Fitting a minibinder to a putative pre-16S rRNA nuclease

How does a small helical protein cover a surface where oily side chains lie among acidic and basic ones? Covering nonpolar groups is generally favorable, while taking water away from a charge has a cost unless a partner is supplied. That is the problem posed by this site on a putative pre-16S rRNA nuclease from Dehalococcoidia.

The target sequence is: MALDVGDSRIGVALSDPLEMLASPLTIIKRLNEASDLQSVANLVNEHKAGKLLVGLPLSLSGETGMQAEKVKAFASRLQAALSIPLEMVDERFSTVTAREYMSETGRKKDRFKKDDAIAAAVILQSYLDEASSRQAKMS

The starting binder, 66 residues long, is: SEELIKKIELTKEEFKDFLDMTNKKIEEAKKMGGSGEELYDYYSMINRRGKKKYTKLIEELEKELQ

Structure prediction before any mutation:
Amino acid sequence: MALDVGDSRIGVALSDPLEMLASPLTIIKRLNEASDLQSVANLVNEHKAGKLLVGLPLSLSGETGMQAEKVKAFASRLQAALSIPLEMVDERFSTVTAREYMSETGRKKDRFKKDDAIAAAVILQSYLDEASSRQAKMS
Amino acid sequence: SEELIKKIELTKEEFKDFLDMTNKKIEEAKKMGGSGEELYDYYSMINRRGKKKYTKLIEELEKELQ
Repeated sequence: MALDVGDSRIGVALSDPLEMLASPLTIIKRLNEASDLQSVANLVNEHKAGKLLVGLPLSLSGETGMQAEKVKAFASRLQAALSIPLEMVDERFSTVTAREYMSETGRKKDRFKKDDAIAAAVILQSYLDEASSRQAKMS
Repeated sequence: SEELIKKIELTKEEFKDFLDMTNKKIEEAKKMGGSGEELYDYYSMINRRGKKKYTKLIEELEKELQ
């Protein structure tokens, strides 16, 4: 399961049981931190997620901004509330993947940034693709 | 070796399953019309990337068999 944590919404994506395909799942409308944490925990339990990924919005230079600090704080509280592993992932993977997509289509700029659940799916799929490549090399 | 042959066969089956899943999602998105455009674009991209990934993995494994 992966999260794209924004100020007003959290995009959620889930993989298939074999961890090959990431799909958008839902969007959580943020109310307050306690309610948001509970909403994520409910989805984790409902879908029996084995791991949680949280996208970290970094600049191209890798510097942490105000938004990244908010996301880190939320992820820390979330890890304390969950019994499954939580990993922060660099959203620059998602940006590279989206850029490659736009390069191929040429017509649809920033489309995935408008749908938080698809943005979360891009994060998750990039992670799955990197994990699959690493595992194949370690034969 | 027999282990490498089995790994290639499993990887080819994974590839087929992956394509079946993404193609199904693409067709579902087409049926949604305008509201499915973002999903169509997403799964189409994932399908193309997956083809490149699995093709490379299979080629590399088949070269090791030599």

The structures here are predictions, and every change in binding is a computer's assessment of them, with nothing measured. Each mutant is made from and compared with the reference, the best design so far, which at first is the starting binder.

Does D41I/Y42K, in the binder's second helix, outperform the reference at binding? No, it is predicted to underperform by a wide margin. In the reference, D41 forms salt bridges with target K108 and R111. Y42 lies against target F112, I118, A121 and V122 and hydrogen bonds to the backbone of A22 and A121. The mutant cannot be placed reliably on the target, so its contacts are unknown, but removing an acid beside basic residues and bringing a charge to a nonpolar patch could both be costly.

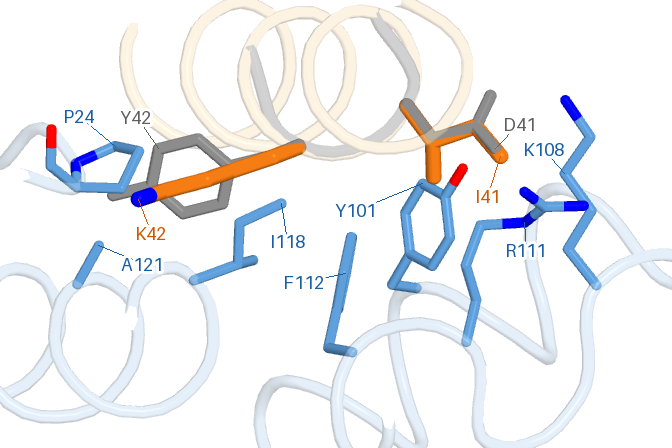
Y42K and D41I are laid onto the earlier pose near target Y101, K108, R111, F112 and I118, with old side chains gray, new ones orange and target residues blue. Only one of the repeated predictions is pictured each time, with dashes for its possible hydrogen bonds; the text counts only contacts that most of the models share.

In which direction does E37D/Y43I shift affinity for the target? Downward, and the predicted drop is steep. Binder E37 pairs with target K108 and R111, while Y43 rests on target L21 and hydrogen bonds to S23. Again no trustworthy arrangement emerges for the mutant. Aspartate has less reach than glutamate, and isoleucine lacks tyrosine's ring and hydroxyl, so either replacement may contribute.

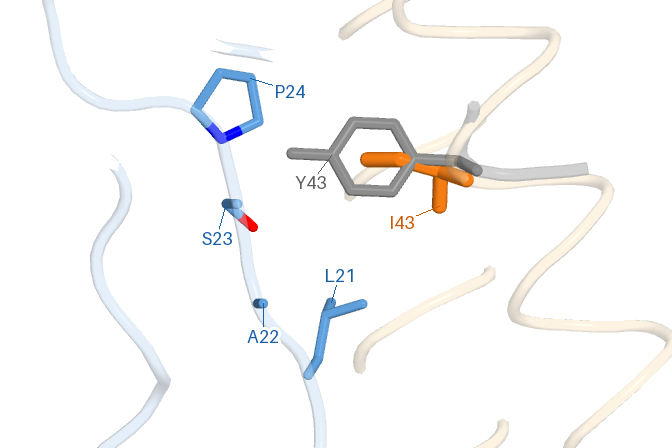
Y43I is shown with target L21, A22, S23 and P24.

If F18A/M21L goes into the first helix, is the complex more or less stable? Much less stable, according to the prediction. Binder F18 leans on target M20, and binder M21 on target D16, M20 and L21. The alanine only grazes target L21, and the new leucine finds no lasting partner. Binder T22 and E38 also lose their packing against the target, which suggests a loosening beyond the replaced residues.

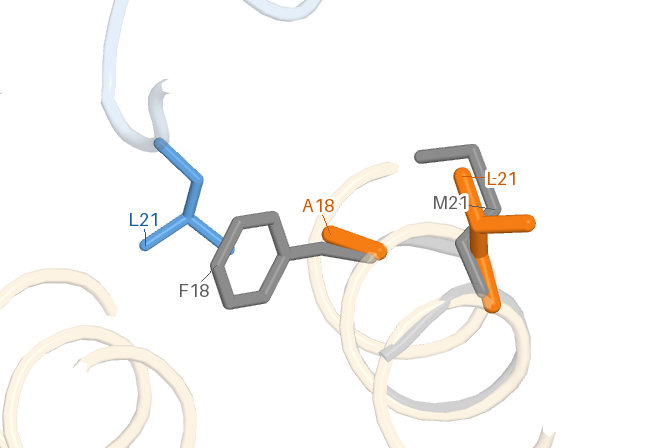
M21L and F18A appear beside target L21, with the old binder laid onto the new pose.

Would E14K/D17I disrupt binding? No, it enhances predicted binding. K14 lies against target M20 as the glutamate does, and I17 brushes target L18 and M20, where the aspartate brushes only M20. Elsewhere, binder K7 gains packing and a backbone hydrogen bond at target A136, although binder R49 loses its salt bridge to target E100. Removing acids beside a nonpolar loop plausibly helps, but neither replacement can be credited alone. This mutant becomes the reference.

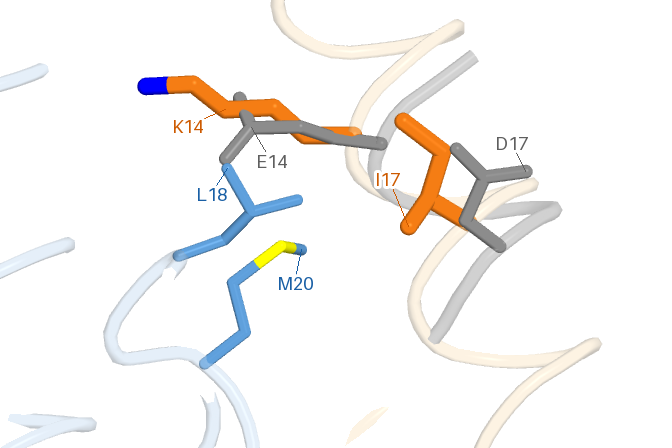
E14K and D17I are shown with target L18 and M20.

Does E37K/E38L bind better than this new reference? No, the two are predicted to perform alike, and the reference stays. Binder E38 sits near the like charge of target D115, whereas L38 settles onto target F112 and I118. At binder position 37, however, a salt bridge with target R111 gives way to a meeting of positive charges. A gain and a loss may be cancelling.

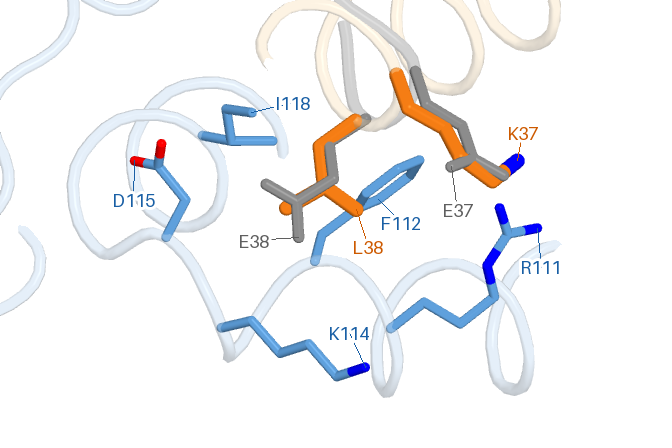
E38L and E37K appear among target R111, F112, K114, D115 and I118.

Which way does E37T/Y42F move affinity? Predicted affinity falls sharply. T37 scarcely reaches target R111, and the salt bridge is gone. F42 still covers target I118, A121 and V122, but it loses F112 and has no hydroxyl to bond with the backbone of A22 and A121. Binder F18 also slips off target M20. Both replacements remove polar links, so the loss cannot be assigned to the hydroxyl alone.

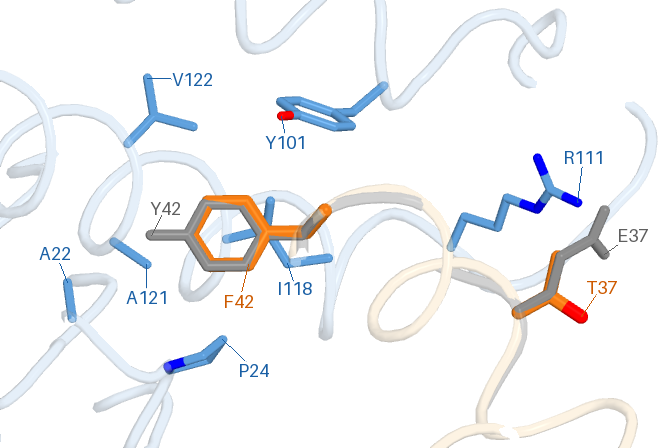
Y42F and E37T are shown near target A22, R111, I118, A121 and V122, with the old binder laid onto the new pose.

With E38P/Y54N in the binder, does the complex gain or lose stability? It is expected to lose stability. P38 removes the charge near target D115 but only skims F112 and I118, and N54 gives up the tyrosine's faint contact with target M20. These small changes explain little. Proline and asparagine both tend to be poor helix formers, so the cost may lie within the second helix.

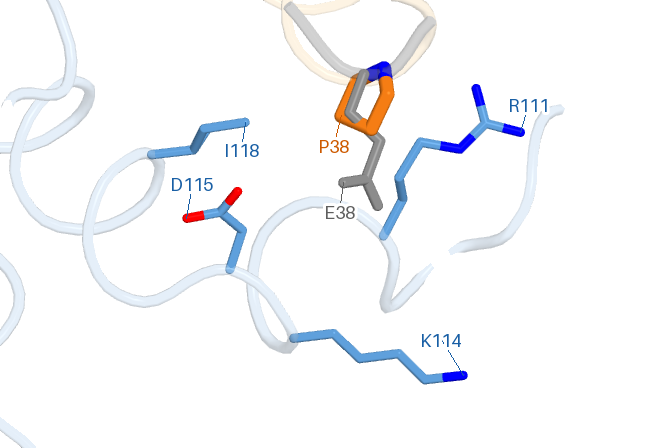
E38P is shown with target R111, K114, D115 and I118.

Would M21Y/L39N disturb binding? Yes, modelled binding is badly disrupted. Binder Y21 keeps the methionine's contacts with target D16 and L21 but misses M20. Binder L39 nestles against target P24 and I118, which N39 hardly meets. A polar amide seems ill suited to that nonpolar spot, and a rigid ring may follow the surface less well than flexible methionine.

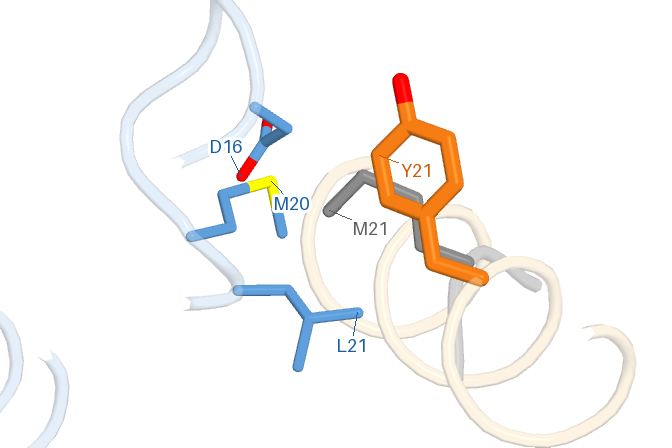
M21Y appears beside target D16, M20 and L21.

Does E38L/K53R outperform the reference? Yes, it is predicted to bind better. L38 replaces the repulsion near target D115 with packing against R111, F112, D115 and I118. R53 keeps the lysine's salt bridge and packing with target D129 and its hydrogen bond to S132, while binder K7 gains a hydrogen bond to the backbone of target M138. The earlier tie with E37K/E38L fits the idea that leucine helps when E37 is left intact, though the arginine may contribute too. Both replacements join the reference.

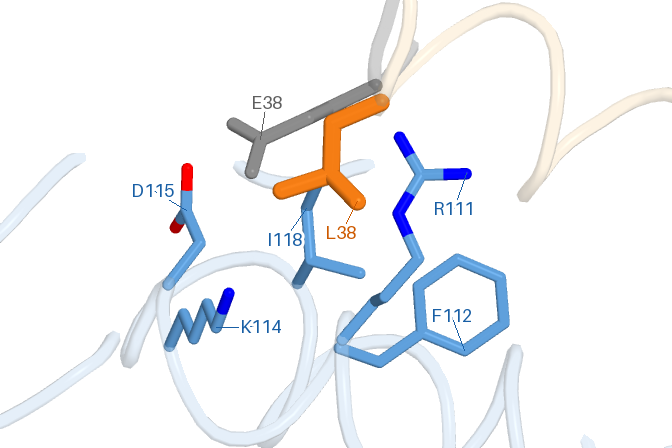
E38L is shown among target R111, F112, K114, D115 and I118.

Does K14P/L57E send affinity up or down? Far down, by the computed estimate. Binder K14 rests on target M20 and L57 on target A136, and each replacement keeps only a glancing contact. Binder K7 also loses its packing on target A136 and its bond to M138. Proline may distort the first helix, while glutamate is probably a poor match for the target alanine's methyl group.

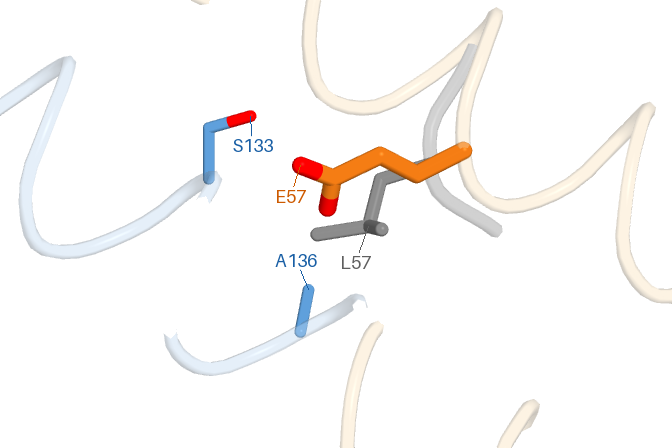
L57E appears next to target S133 and A136.

If the binder takes on K14L/R53I, is the complex more or less stable? The modelled complex is far less stable. L14 still lies on target M20. I53 still touches target D129, but it can form neither the salt bridge there nor the hydrogen bond to S132, and binder K7 loses its bond to target M138. The lost polar contacts are the likelier cause, although K14L is not tested alone.

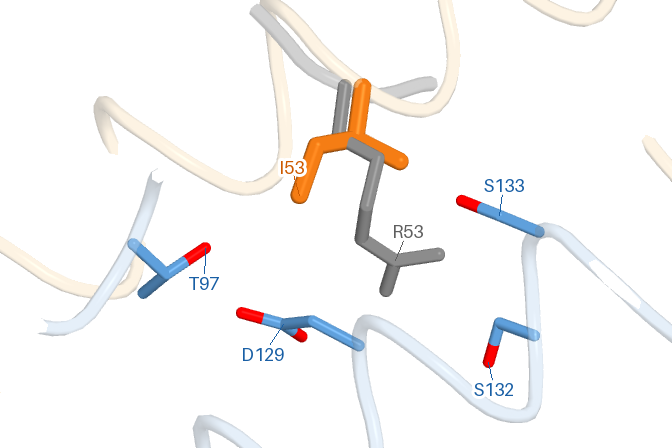
R53I is shown with target T97, D129, S132 and S133.

Would M21V/R53A disrupt binding? Yes, the predicted disruption is severe. Binder V21 keeps contact with target L21 but no longer spans D16 and M20 as methionine does. A53 has no steady partner, leaving target D129 and S132 without the arginine. Shortening these side chains appears to weaken the hold of both helices at once.

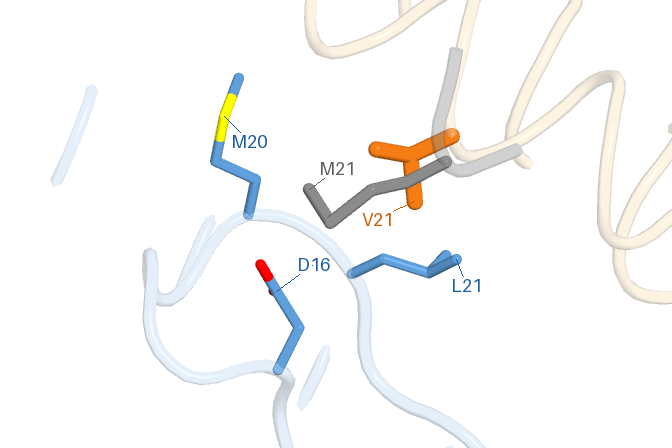
M21V is shown beside target D16, M20 and L21.

Does K25P/M45N beat the reference at binding? No, it is expected to underperform. Binder position 25 has only marginal contact with the target, whether lysine or proline. M45 presses on target F112, whereas N45 merely brushes Y101, E104 and F112. Binder I46 gains contact with target L21, but that apparently fails to offset the lost packing, possible strain from proline in the first helix, or both.

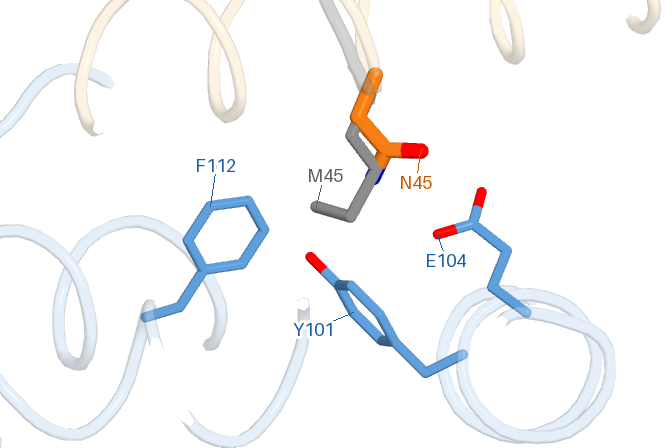
M45N appears with target Y101, E104 and F112.

In which direction does F18M/R53K shift affinity? Downward, with weaker binding predicted. Binder M18 makes only light contact with target M20, where phenylalanine sits snugly. K53 keeps the salt bridge to target D129 and the hydrogen bond to S132 but lacks the arginine's packing on D129, and binder K7 loses its bond to target M138. The polar pairing at position 53 survives, so a looser fit in either place may be responsible.

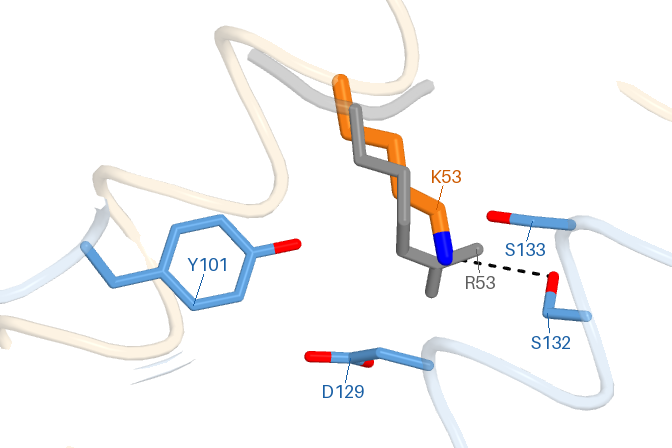
R53K is shown near target Y101, D129, S132 and S133.

Does Y43H/L57F make the complex more or less stable? Less stable, as computed. H43 touches target S23 but loses the tyrosine's hydrogen bond to it and its packing on target L21. F57 lies on target A136 as leucine does, while binder K7 loses its packing there and its bond to target M138. Histidine may be too short for its place, and phenylalanine may crowd its surroundings.

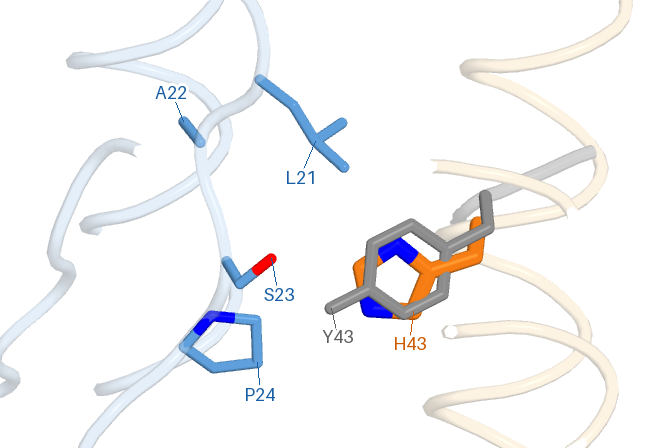
Y43H appears with target L21, A22, S23 and P24.

Would R53V/L57F interfere with binding? Yes, predicted binding suffers greatly. F57 again keeps contact with target A136, but V53 retains none of the arginine's interactions with target D129 and S132. This mutant shares L57F with the previous one and falls further, which suggests that R53V costs more than Y43H in that setting.

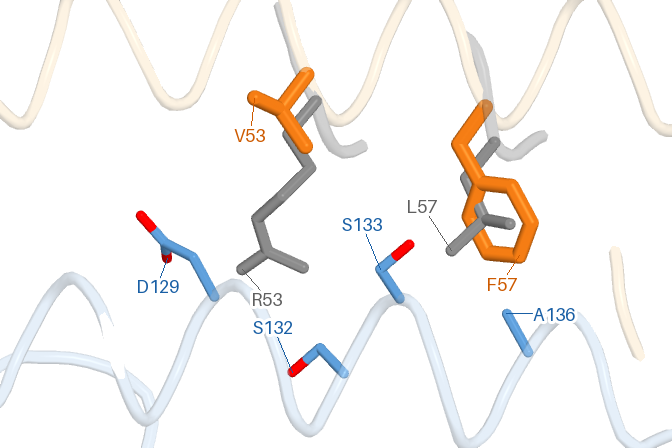
R53V and L57F are shown with target D129, S132, S133 and A136.

Does I17L/R53A outperform the reference? No, its predicted binding is weaker. Binder L17 lies against target L18 as well as M20, extending the isoleucine's contact, but A53 again loses target D129 and S132. The drop is milder than with M21V/R53A, perhaps because L17 compensates a little, because M21V carries its own cost, or both.

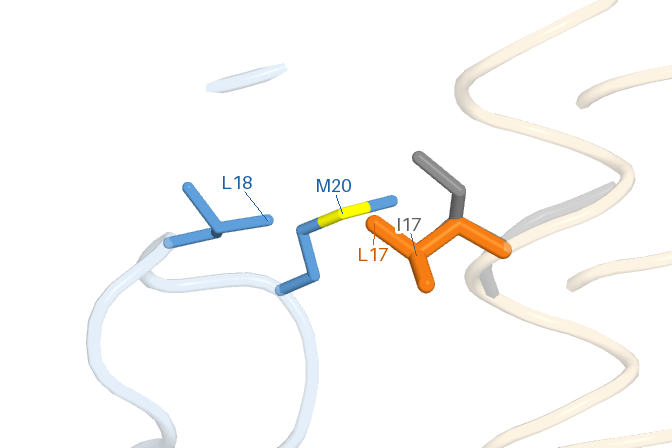
I17L appears beside target L18 and M20.

The best design overall is therefore E14K/D17I/E38L/K53R. It is predicted to bind far better than the starting binder, and its interface is modelled with confidence.

Its sequence is: SEELIKKIELTKEKFKIFLDMTNKKIEEAKKMGGSGELLYDYYSMINRRGKKRYTKLIEELEKELQ

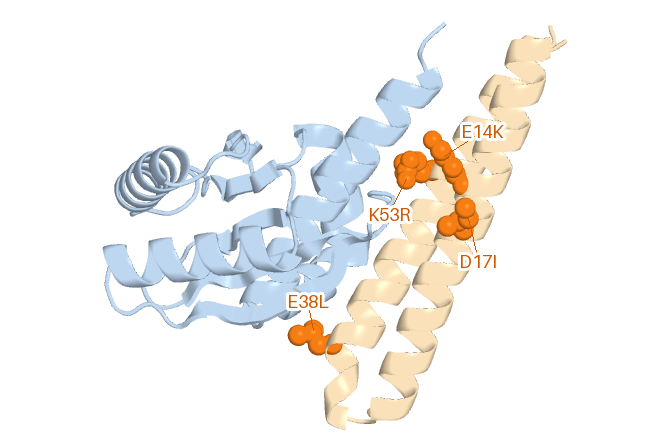
The whole final complex shows the target in pale blue and the binder in pale orange, with side chains that differ from the start as orange spheres.

What, then, does this target want from a binder? Since the replacements come in pairs, the preference at any single position is an inference. Along the first helix, the predictions favor nonpolar cover for target M20 and L21, supplied by an aromatic F18 and a long, flexible M21, with support from T22. Beside them, binder K14 and I17 together are preferred to a pair of acids, and K7 reaches the target backbone at A136 and M138.

On the second helix, the predictions favor hydrophobic L38, L39 and M45 around target F112 and I118, with acidic E37 and D41 facing target R111. Tyrosine suits binder positions 42 and 43, where it offers both a ring for packing and a hydroxyl for hydrogen bonding. Binder position 53 does best with a long, positive side chain, arginine in the best design, to meet target D129 and S132, while L57 covers target A136.

The predictions argue against prolines in these helices, short or polar substitutes for the residues that cover nonpolar patches, loss of either of those tyrosines, and nonpolar side chains at position 53. They favor extending hydrophobic contact while keeping the charge pairs with target R111 and D129 in place.